# Substitutions in a minibinder against Prophage PssSM-03

The target is Prophage PssSM-03, from Gammaproteobacteria.

Target sequence, possibly a single domain: MSTAFDMDLFLAGVLTGSHTTRQRHLRQAKAIQTAIAERWQRDNPWTWQRKHLAWFLNHHLNQHTQSTRYYYLLTMQLLTHRLGKSWQFNL

Starting minibinder: SDEELADFDRRLKAQGASPAQRRAAEVQLRMNRAGFDINPLNYVPIGDARRAELERRFAALERAEEVDAKALEEVGKEMNEAYQDALARRARNQ

A model of the two together, with the target as the first chain:
Amino acid sequence: MSTAFDMDLFLAGVLTGSHTTRQRHLRQAKAIQTAIAERWQRDNPWTWQRKHLAWFLNHHLNQHTQSTRYYYLLTMQLLTHRLGKSWQFNL
Amino acid sequence: SDEELADFDRRLKAQGASPAQRRAAEVQLRMNRAGFDINPLNYVPIGDARRAELERRFAALERAEEVDAKALEEVGKEMNEAYQDALARRARNQ
Repeated sequence: MSTAFDMDLFLAGVLTGSHTTRQRHLRQAKAIQTAIAERWQRDNPWTWQRKHLAWFLNHHLNQHTQSTRYYYLLTMQLLTHRLGKSWQFNL
Repeated sequence: SDEELADFDRRLKAQGASPAQRRAAEVQLRMNRAGFDINPLNYVPIGDARRAELERRFAALERAEEVDAKALEEVGKEMNEAYQDALARRARNQ
């Protein structure tokens, strides 16, 4: 049976902004999930630690424009908020 | 509805959310459905003590053992006002 994690449910009620902005955050959260699952075999965000999110930022900064990197930081803040953590990240 | 909230809680529990995480998630969902973005302050530089105070008040409501709907409405109003004020300042400076 497929057990794909439901990221839409995980972020329900935490996404902010316009519909377009919320869809961008969701798309970025799914990209983060895919990368972390591939690197760490952790596809369930409830089990993530700060190091997993920090790793993603460090390994994806060079492939994006400054505005896109900033939006990934915002997406990280939403993920951290849903997780109940107070993690801080720098670009 | 109460049924939707109970289903949401049940589904988050199945994903592995702790009791505290599920209580916070319910607060977040209620605010979002009431039309208040829970993190509007992330998008505008309202700066300093006002942002910090609103963030503290909201975090306390998320950690509370009971949902205080009236307090959430008031924080949501103040967050929206801060957001609108920041947008107005940004437009004036452009």

Every structure and change in binding described here comes from prediction, not experiment.

## 1. L29E

The L29E mutant scores about level with the starting design, which remains the reference, the design to beat. Leu29, in the binder's second helix, only grazes target Gly13, and glutamate similarly brushes Ala12 and Gly13. Binder Asn32 loses its hydrogen bond to the backbone of target Leu15, at no clear cost. Position 29 seems peripheral enough to accept a charge here.

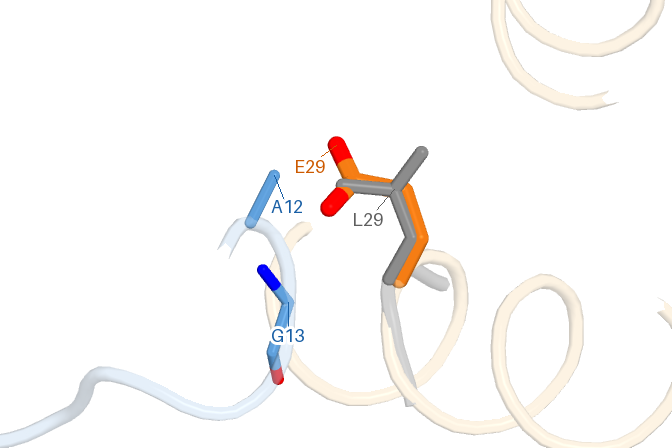
L29E near target Ala12 and Gly13, with the old side chain in gray, the new one in orange and target residues in blue. Here and below, any dashes link polar atoms that lie close in one sampled model; the description keeps to bonds found in a majority of the models.

## 2. Y83K

Y83K is predicted to boost binding, and this mutant becomes the reference. Neither tyrosine nor lysine at this position in the binder's fifth helix keeps in contact with the target, so contacts do not explain the gain. Lysine generally suits helices and exposed surfaces, which might help the binder's own fold.

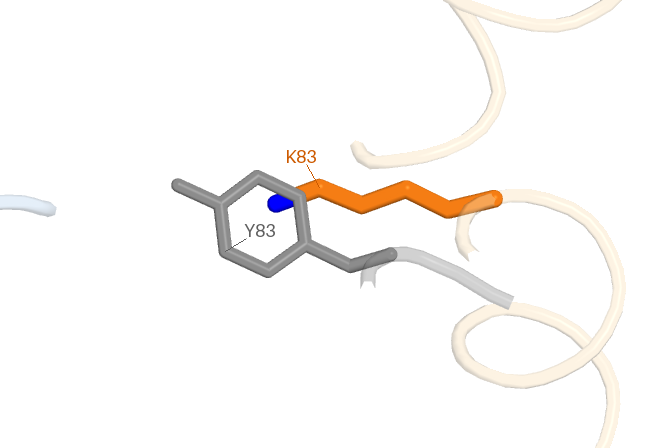
Y83K, with no target residue near enough to draw.

## 3. P40L

With P40L, computed binding drops sharply. Pro40, in the binder's third helix, makes no lasting contact with the target, yet the leucine mutant cannot be placed with confidence. Proline restricts the backbone and often sits at the start of a helix. It may hold the neighboring binder residues Ile38 and Asn39 in position against the target, so Pro40 could matter through shape alone.

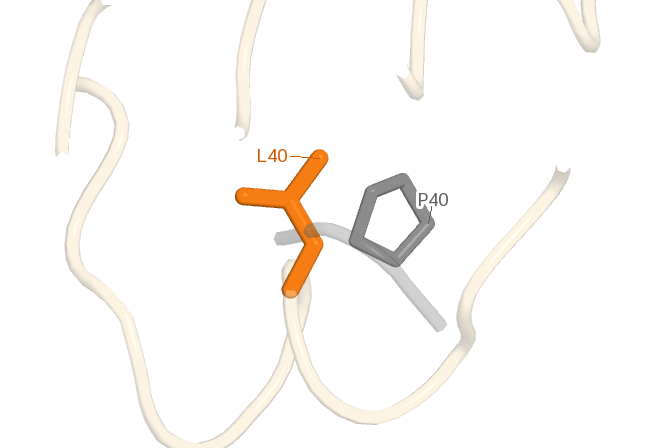
P40L, with no target residue within drawing range.

## 4. Q28S

The Q28S mutant underperforms the reference in silico. Gln28 reaches from the binder's second helix to form a hydrogen bond with target Arg82. Serine makes only glancing contact with target Gly13, Val14, His81 and Arg82. It is still polar, but probably too short to span the gap.

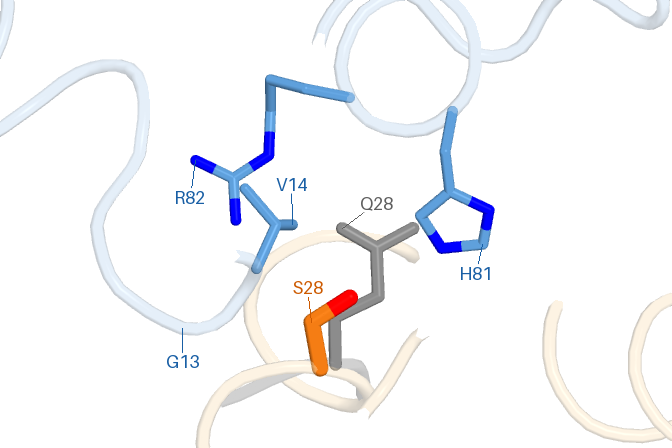
Q28S alongside target Gly13, Val14, His81 and Arg82.

## 5. Q15E

Q15E scores far below the reference. Gln15, in the binder's first helix, rests against target Phe5 and Leu9. Its side chain hydrogen-bonds to target Trp46 and the backbone of Asp6, while its own backbone bonds to target Asn44.

The mutant has no reliably modelled binding arrangement, so any explanation is an inference. Glutamate has nearly the same shape as glutamine, but it cannot donate a side-chain hydrogen bond, and it would bring a negative charge into partly hydrophobic surroundings near target Asp6.

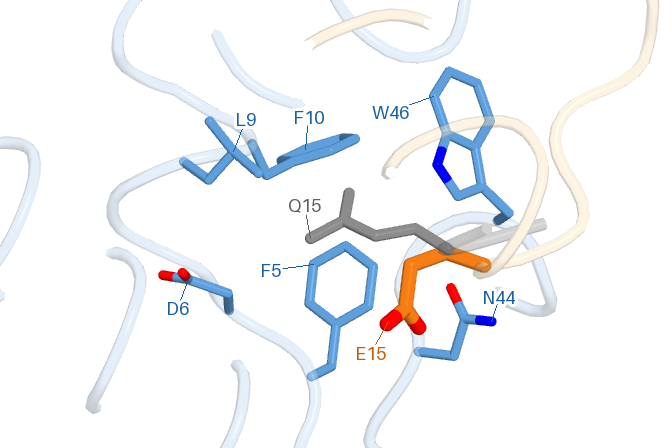
Q15E with target Phe5, Asp6, Leu9, Phe10, Asn44 and Trp46.

## 6. Q15L

Computed binding goes down with Q15L. Leucine nestles among target Phe5, Asp6, Leu9 and Phe10, and its backbone forms a hydrogen bond to Trp46. However, glutamine's side-chain hydrogen bonds and the backbone link to target Asn44 are gone, and binder Ala25 loses contact with target Arg82. Hydrophobic contact apparently does not make up for the polar network.

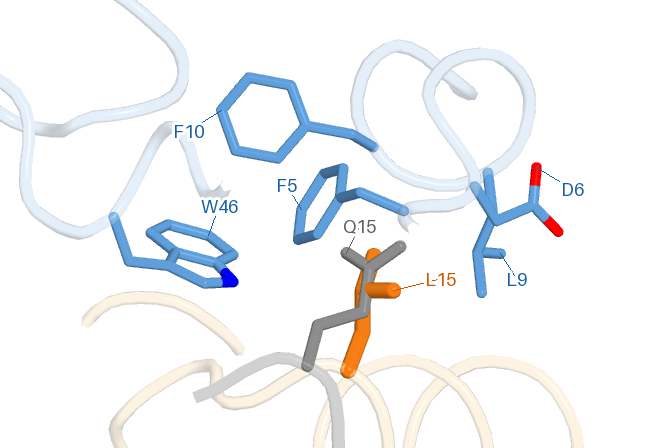
Q15L among target Phe5, Asp6, Leu9, Phe10 and Trp46.

## 7. Q15R

Q15R is predicted to diminish binding greatly, and the mutant's position on the target is uncertain. Arginine can donate hydrogen bonds, but unlike glutamine its side chain cannot accept them. It is also longer and charged, so it probably fits poorly between target Phe5, Leu9 and Trp46, even with the acidic Asp6 nearby.

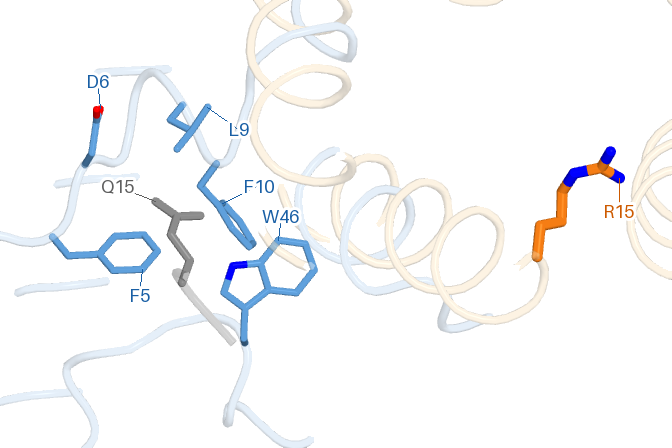
Q15R superimposed on the reference's pose, with target Phe5, Asp6, Leu9, Phe10 and Trp46.

## 8. A17Q

The A17Q mutant underperforms by a wide margin in silico. Ala17 lies in the loop between the binder's first two helices, against target Trp46. Glutamine keeps that contact and adds a hydrogen bond to target Arg82, but the binder shifts on the target.

Binder Gln28 gains contacts with target His81 and Arg82, while the first helix loses its grip: Phe8 leaves target Ala12, Arg11 loses its salt bridge to target Asp6, and the Gln15 backbone no longer bonds to target Asn44. The larger side chain appears to cost more in overall fit than it gains locally.

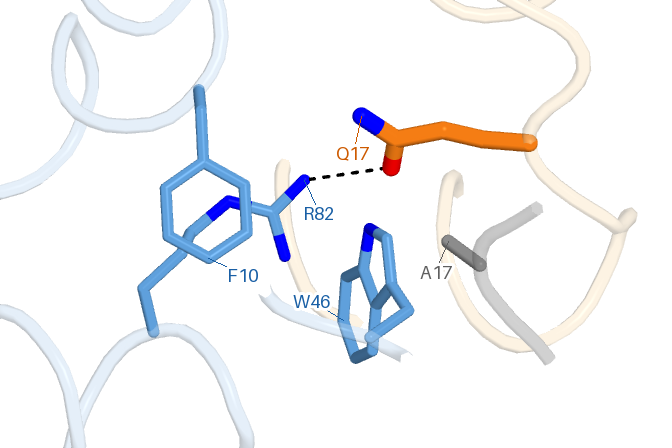
A17Q beside target Phe10, Trp46 and Arg82.

## 9. Q21V

Computed binding falls steeply with Q21V. Gln21, in the binder's second helix, lies against target Trp46 and hydrogen-bonds to the backbone of target Leu83, linking two distant parts of the target's sequence. The mutant yields no trustworthy complex. Valine is short, lacks a polar side-chain group and is less comfortable in a helix, any of which could contribute.

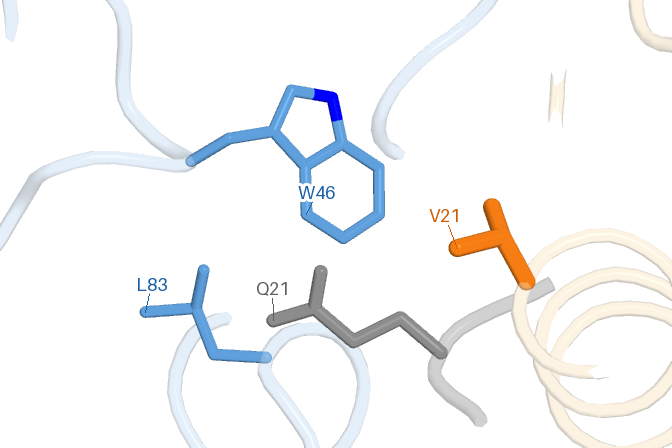
Q21V overlaid on the reference's pose, near target Trp46 and Leu83.

## 10. Q15M

The Q15M mutant scores well below the reference. Methionine contacts target Phe5, Asp6, Leu9, Phe10 and Trp46, and the backbone hydrogen bond to Asn44 survives. What disappears is the side-chain bonding to Trp46 and the Asp6 backbone.

Acidic, basic and hydrophobic replacements have all fallen short here, suggesting that the site needs a neutral amide that both donates and accepts hydrogen bonds. The contacts do not show why methionine fares worse than leucine.

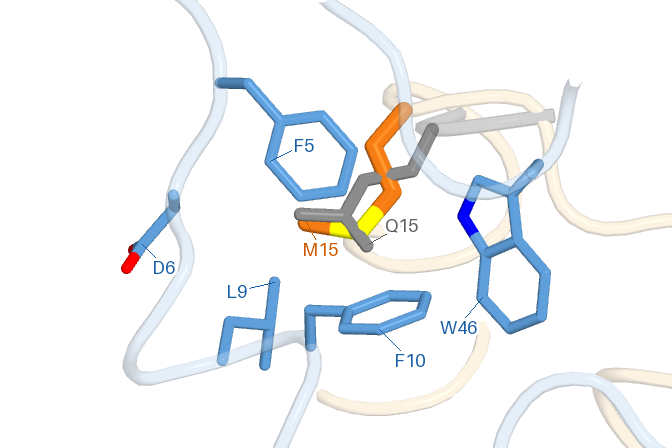
Q15M surrounded by target Phe5, Asp6, Leu9, Phe10 and Trp46.

## 11. A17D

A17D is predicted to diminish binding severely. In place of alanine's simple contact with target Trp46, aspartate forms a hydrogen bond to it and a salt bridge to target Arg82. Binder Gln15 also gains contact with target Asp6, and binder Leu29 with target Gly13.

Yet Gln15 loses its hydrogen bonds to target Asn44 and Trp46, and binder Phe8 again leaves target Ala12. Both substitutions at position 17 reach Arg82 while disturbing the first helix, which suggests that alanine's small size lets that helix seat properly.

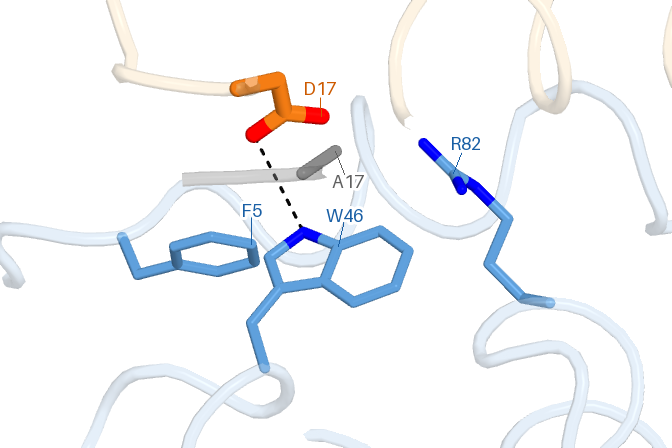
A17D next to target Phe5, Trp46 and Arg82.

## 12. V67F

The V67F mutant outperforms the reference in silico and replaces it, carrying Y83K along. Position 67 is in a binder loop, where neither valine nor phenylalanine engages the target consistently. Elsewhere, binder Asn39 gains a hydrogen bond to the backbone of target Val14. The larger ring may adjust the binder's internal packing, but any such effect is indirect and uncertain.

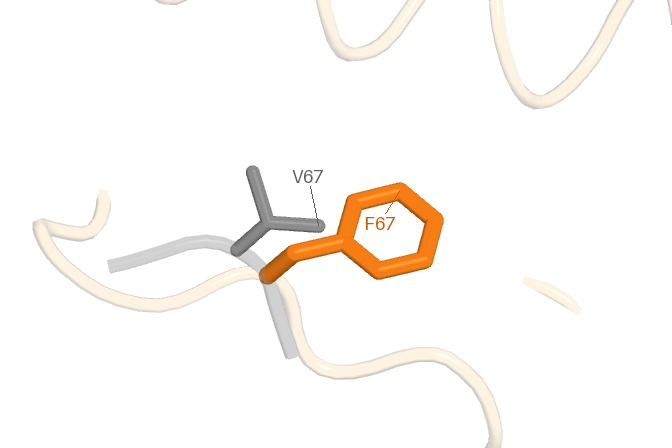
V67F, with no target residue close enough to show.

## 13. L29E

Made on the reference containing Y83K+V67F, L29E scores below it. Both leucine and glutamate just skim target Gly13. As before, binder Asn32 loses its hydrogen bond to the target Leu15 backbone, and this time binder Ala25 also parts from target Arg82. That extra loss might matter, though it does not establish a cause. A substitution that is neutral in one design can be costly in a close relative.

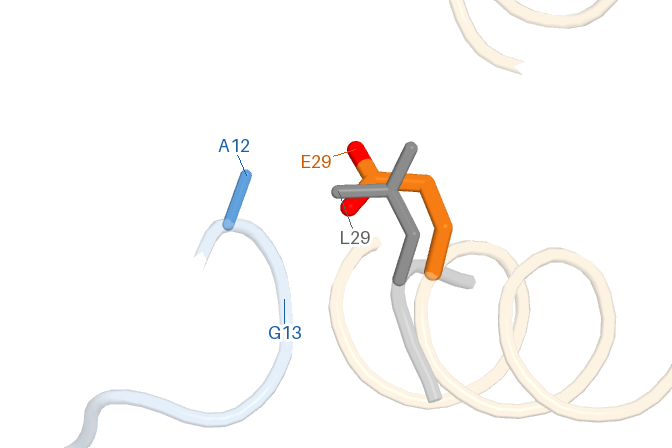
L29E near target Ala12 and Gly13.

## 14. P19E

P19E leaves computed binding essentially unchanged, and the reference stays. Neither proline nor glutamate at this position in the binder's second helix holds a contact with the target. Glutamate is generally well tolerated near the start of a helix. Unlike Pro40, this proline seems dispensable.

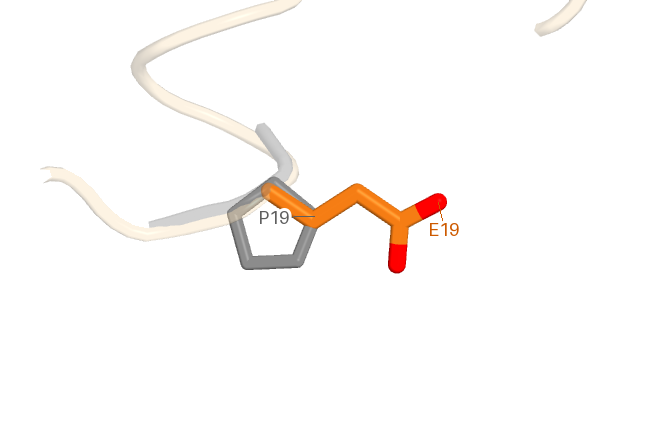
P19E, with no target residue nearby to draw.

## 15. I38R

With I38R, computed binding goes down substantially. Ile38, in a binder loop, makes a hydrophobic contact with target Val14. Arginine instead lies against target His81 and hydrogen-bonds to it, and binder Gln28 also gains contact with His81.

The neighboring binder residue Asn39 loses its hydrogen bonds to target His81 and the Val14 backbone, along with its contact with Leu78. A compact hydrophobic side chain at position 38 probably both covers Val14 and keeps Asn39 seated.

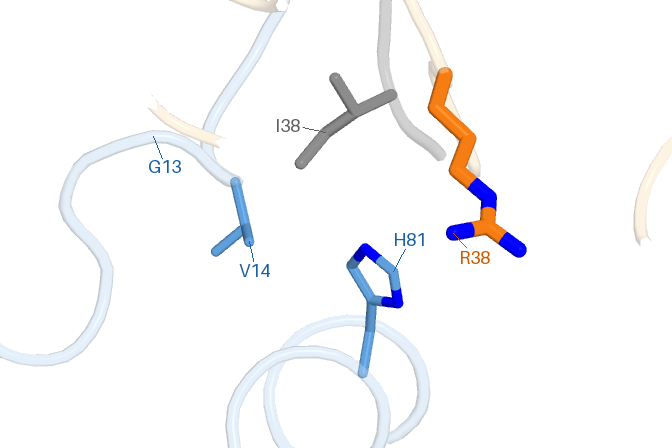
I38R with target Gly13, Val14 and His81.

## 16. N80Q

The N80Q mutant scores above the reference and takes its place. Position 80, in the binder's fifth helix, has no persistent target contact with either side chain. Glutamine favors helices more than asparagine does, so it may steady the fold.

Contacts do change elsewhere. Binder Ile38 now meets target His81, Asn39 hydrogen-bonds to target Thr16, and the Asn42 backbone bonds to target Gln77. In exchange, binder Asn39 gives up its bond to target His81, Ala25 its contact with target Arg82, and Gln15 its packing against target Trp46, though that hydrogen bond remains. No single change clearly accounts for the gain.

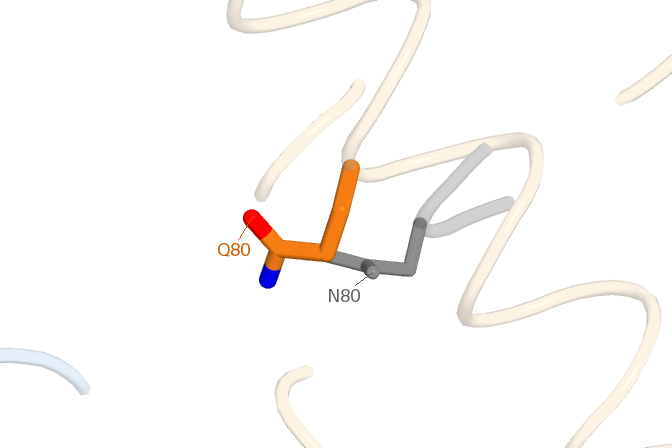
N80Q, with no target residue close enough to include.

## 17. A25V

A25V is predicted to diminish binding markedly. Ala25, in the binder's second helix, only brushes target Arg82, whereas valine presses against it. Binder Asn32 switches its hydrogen bond from the backbone of target Leu15 to that of Gly13, Ile38 loses target His81, and Asn39 loses its bond to target Thr16. The branched side chain may nudge the helix enough to unsettle the contacts farther along.

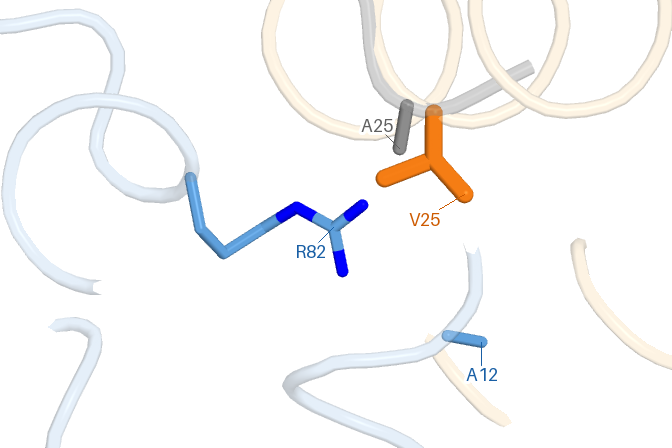
A25V beside target Ala12 and Arg82.

## The resulting design

The best design carries V67F+N80Q+Y83K. It scores far above the starting design, and its interface is predicted with confidence, although none of these substitutions makes steady contact with the target.

Final sequence: SDEELADFDRRLKAQGASPAQRRAAEVQLRMNRAGFDINPLNYVPIGDARRAELERRFAALERAEEFDAKALEEVGKEMQEAKQDALARRARNQ

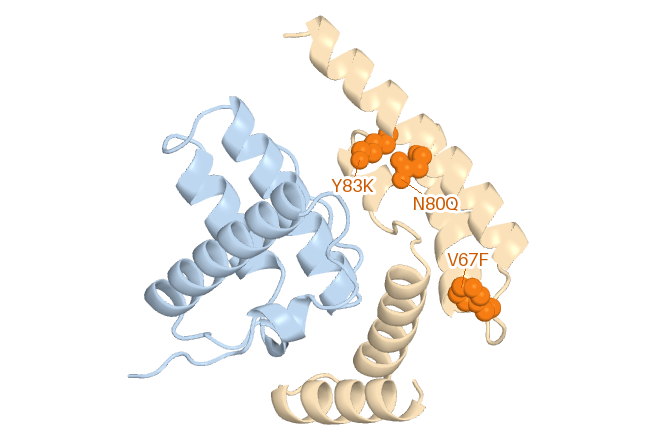
The final complex, with the target in pale blue, the binder in pale orange and the side chains that differ from the start as orange spheres.

## What the predictions favor for this target

Around target Phe5, Leu9 and Trp46, the predictions favor neutral amides that combine close contact with hydrogen bonding. Binder Gln15 beats every replacement tried, and Gln21 links target Trp46 to the Leu83 backbone. Binder Phe8 and Leu12 cover target Leu9 while Arg11 pairs with target Asp6, although these positions were not varied.

Along target His81 and Arg82, binder position 28 does better with a long polar side chain, while positions 17 and 25 do best as alanine. Near target Val14 and Thr16, the predictions favor hydrophobic Ile38, with Asn39 free to hydrogen-bond and Pro40 retained. In the final model, binder Asn32, Asp37, Asn42, Tyr43, Ile46, Arg51, Glu62 and Arg90 add further contacts whose individual importance is untested.

Avoid charged or purely hydrophobic side chains at binder position 15, shortening Gln21 or Gln28, extra bulk at 17 or 25, arginine at 38 and, less strongly, glutamate at 29. A new hydrogen bond or salt bridge can accompany weaker predicted binding when it displaces existing contacts. Here the predicted gains come from preserving the contacting residues and changing positions outside the interface.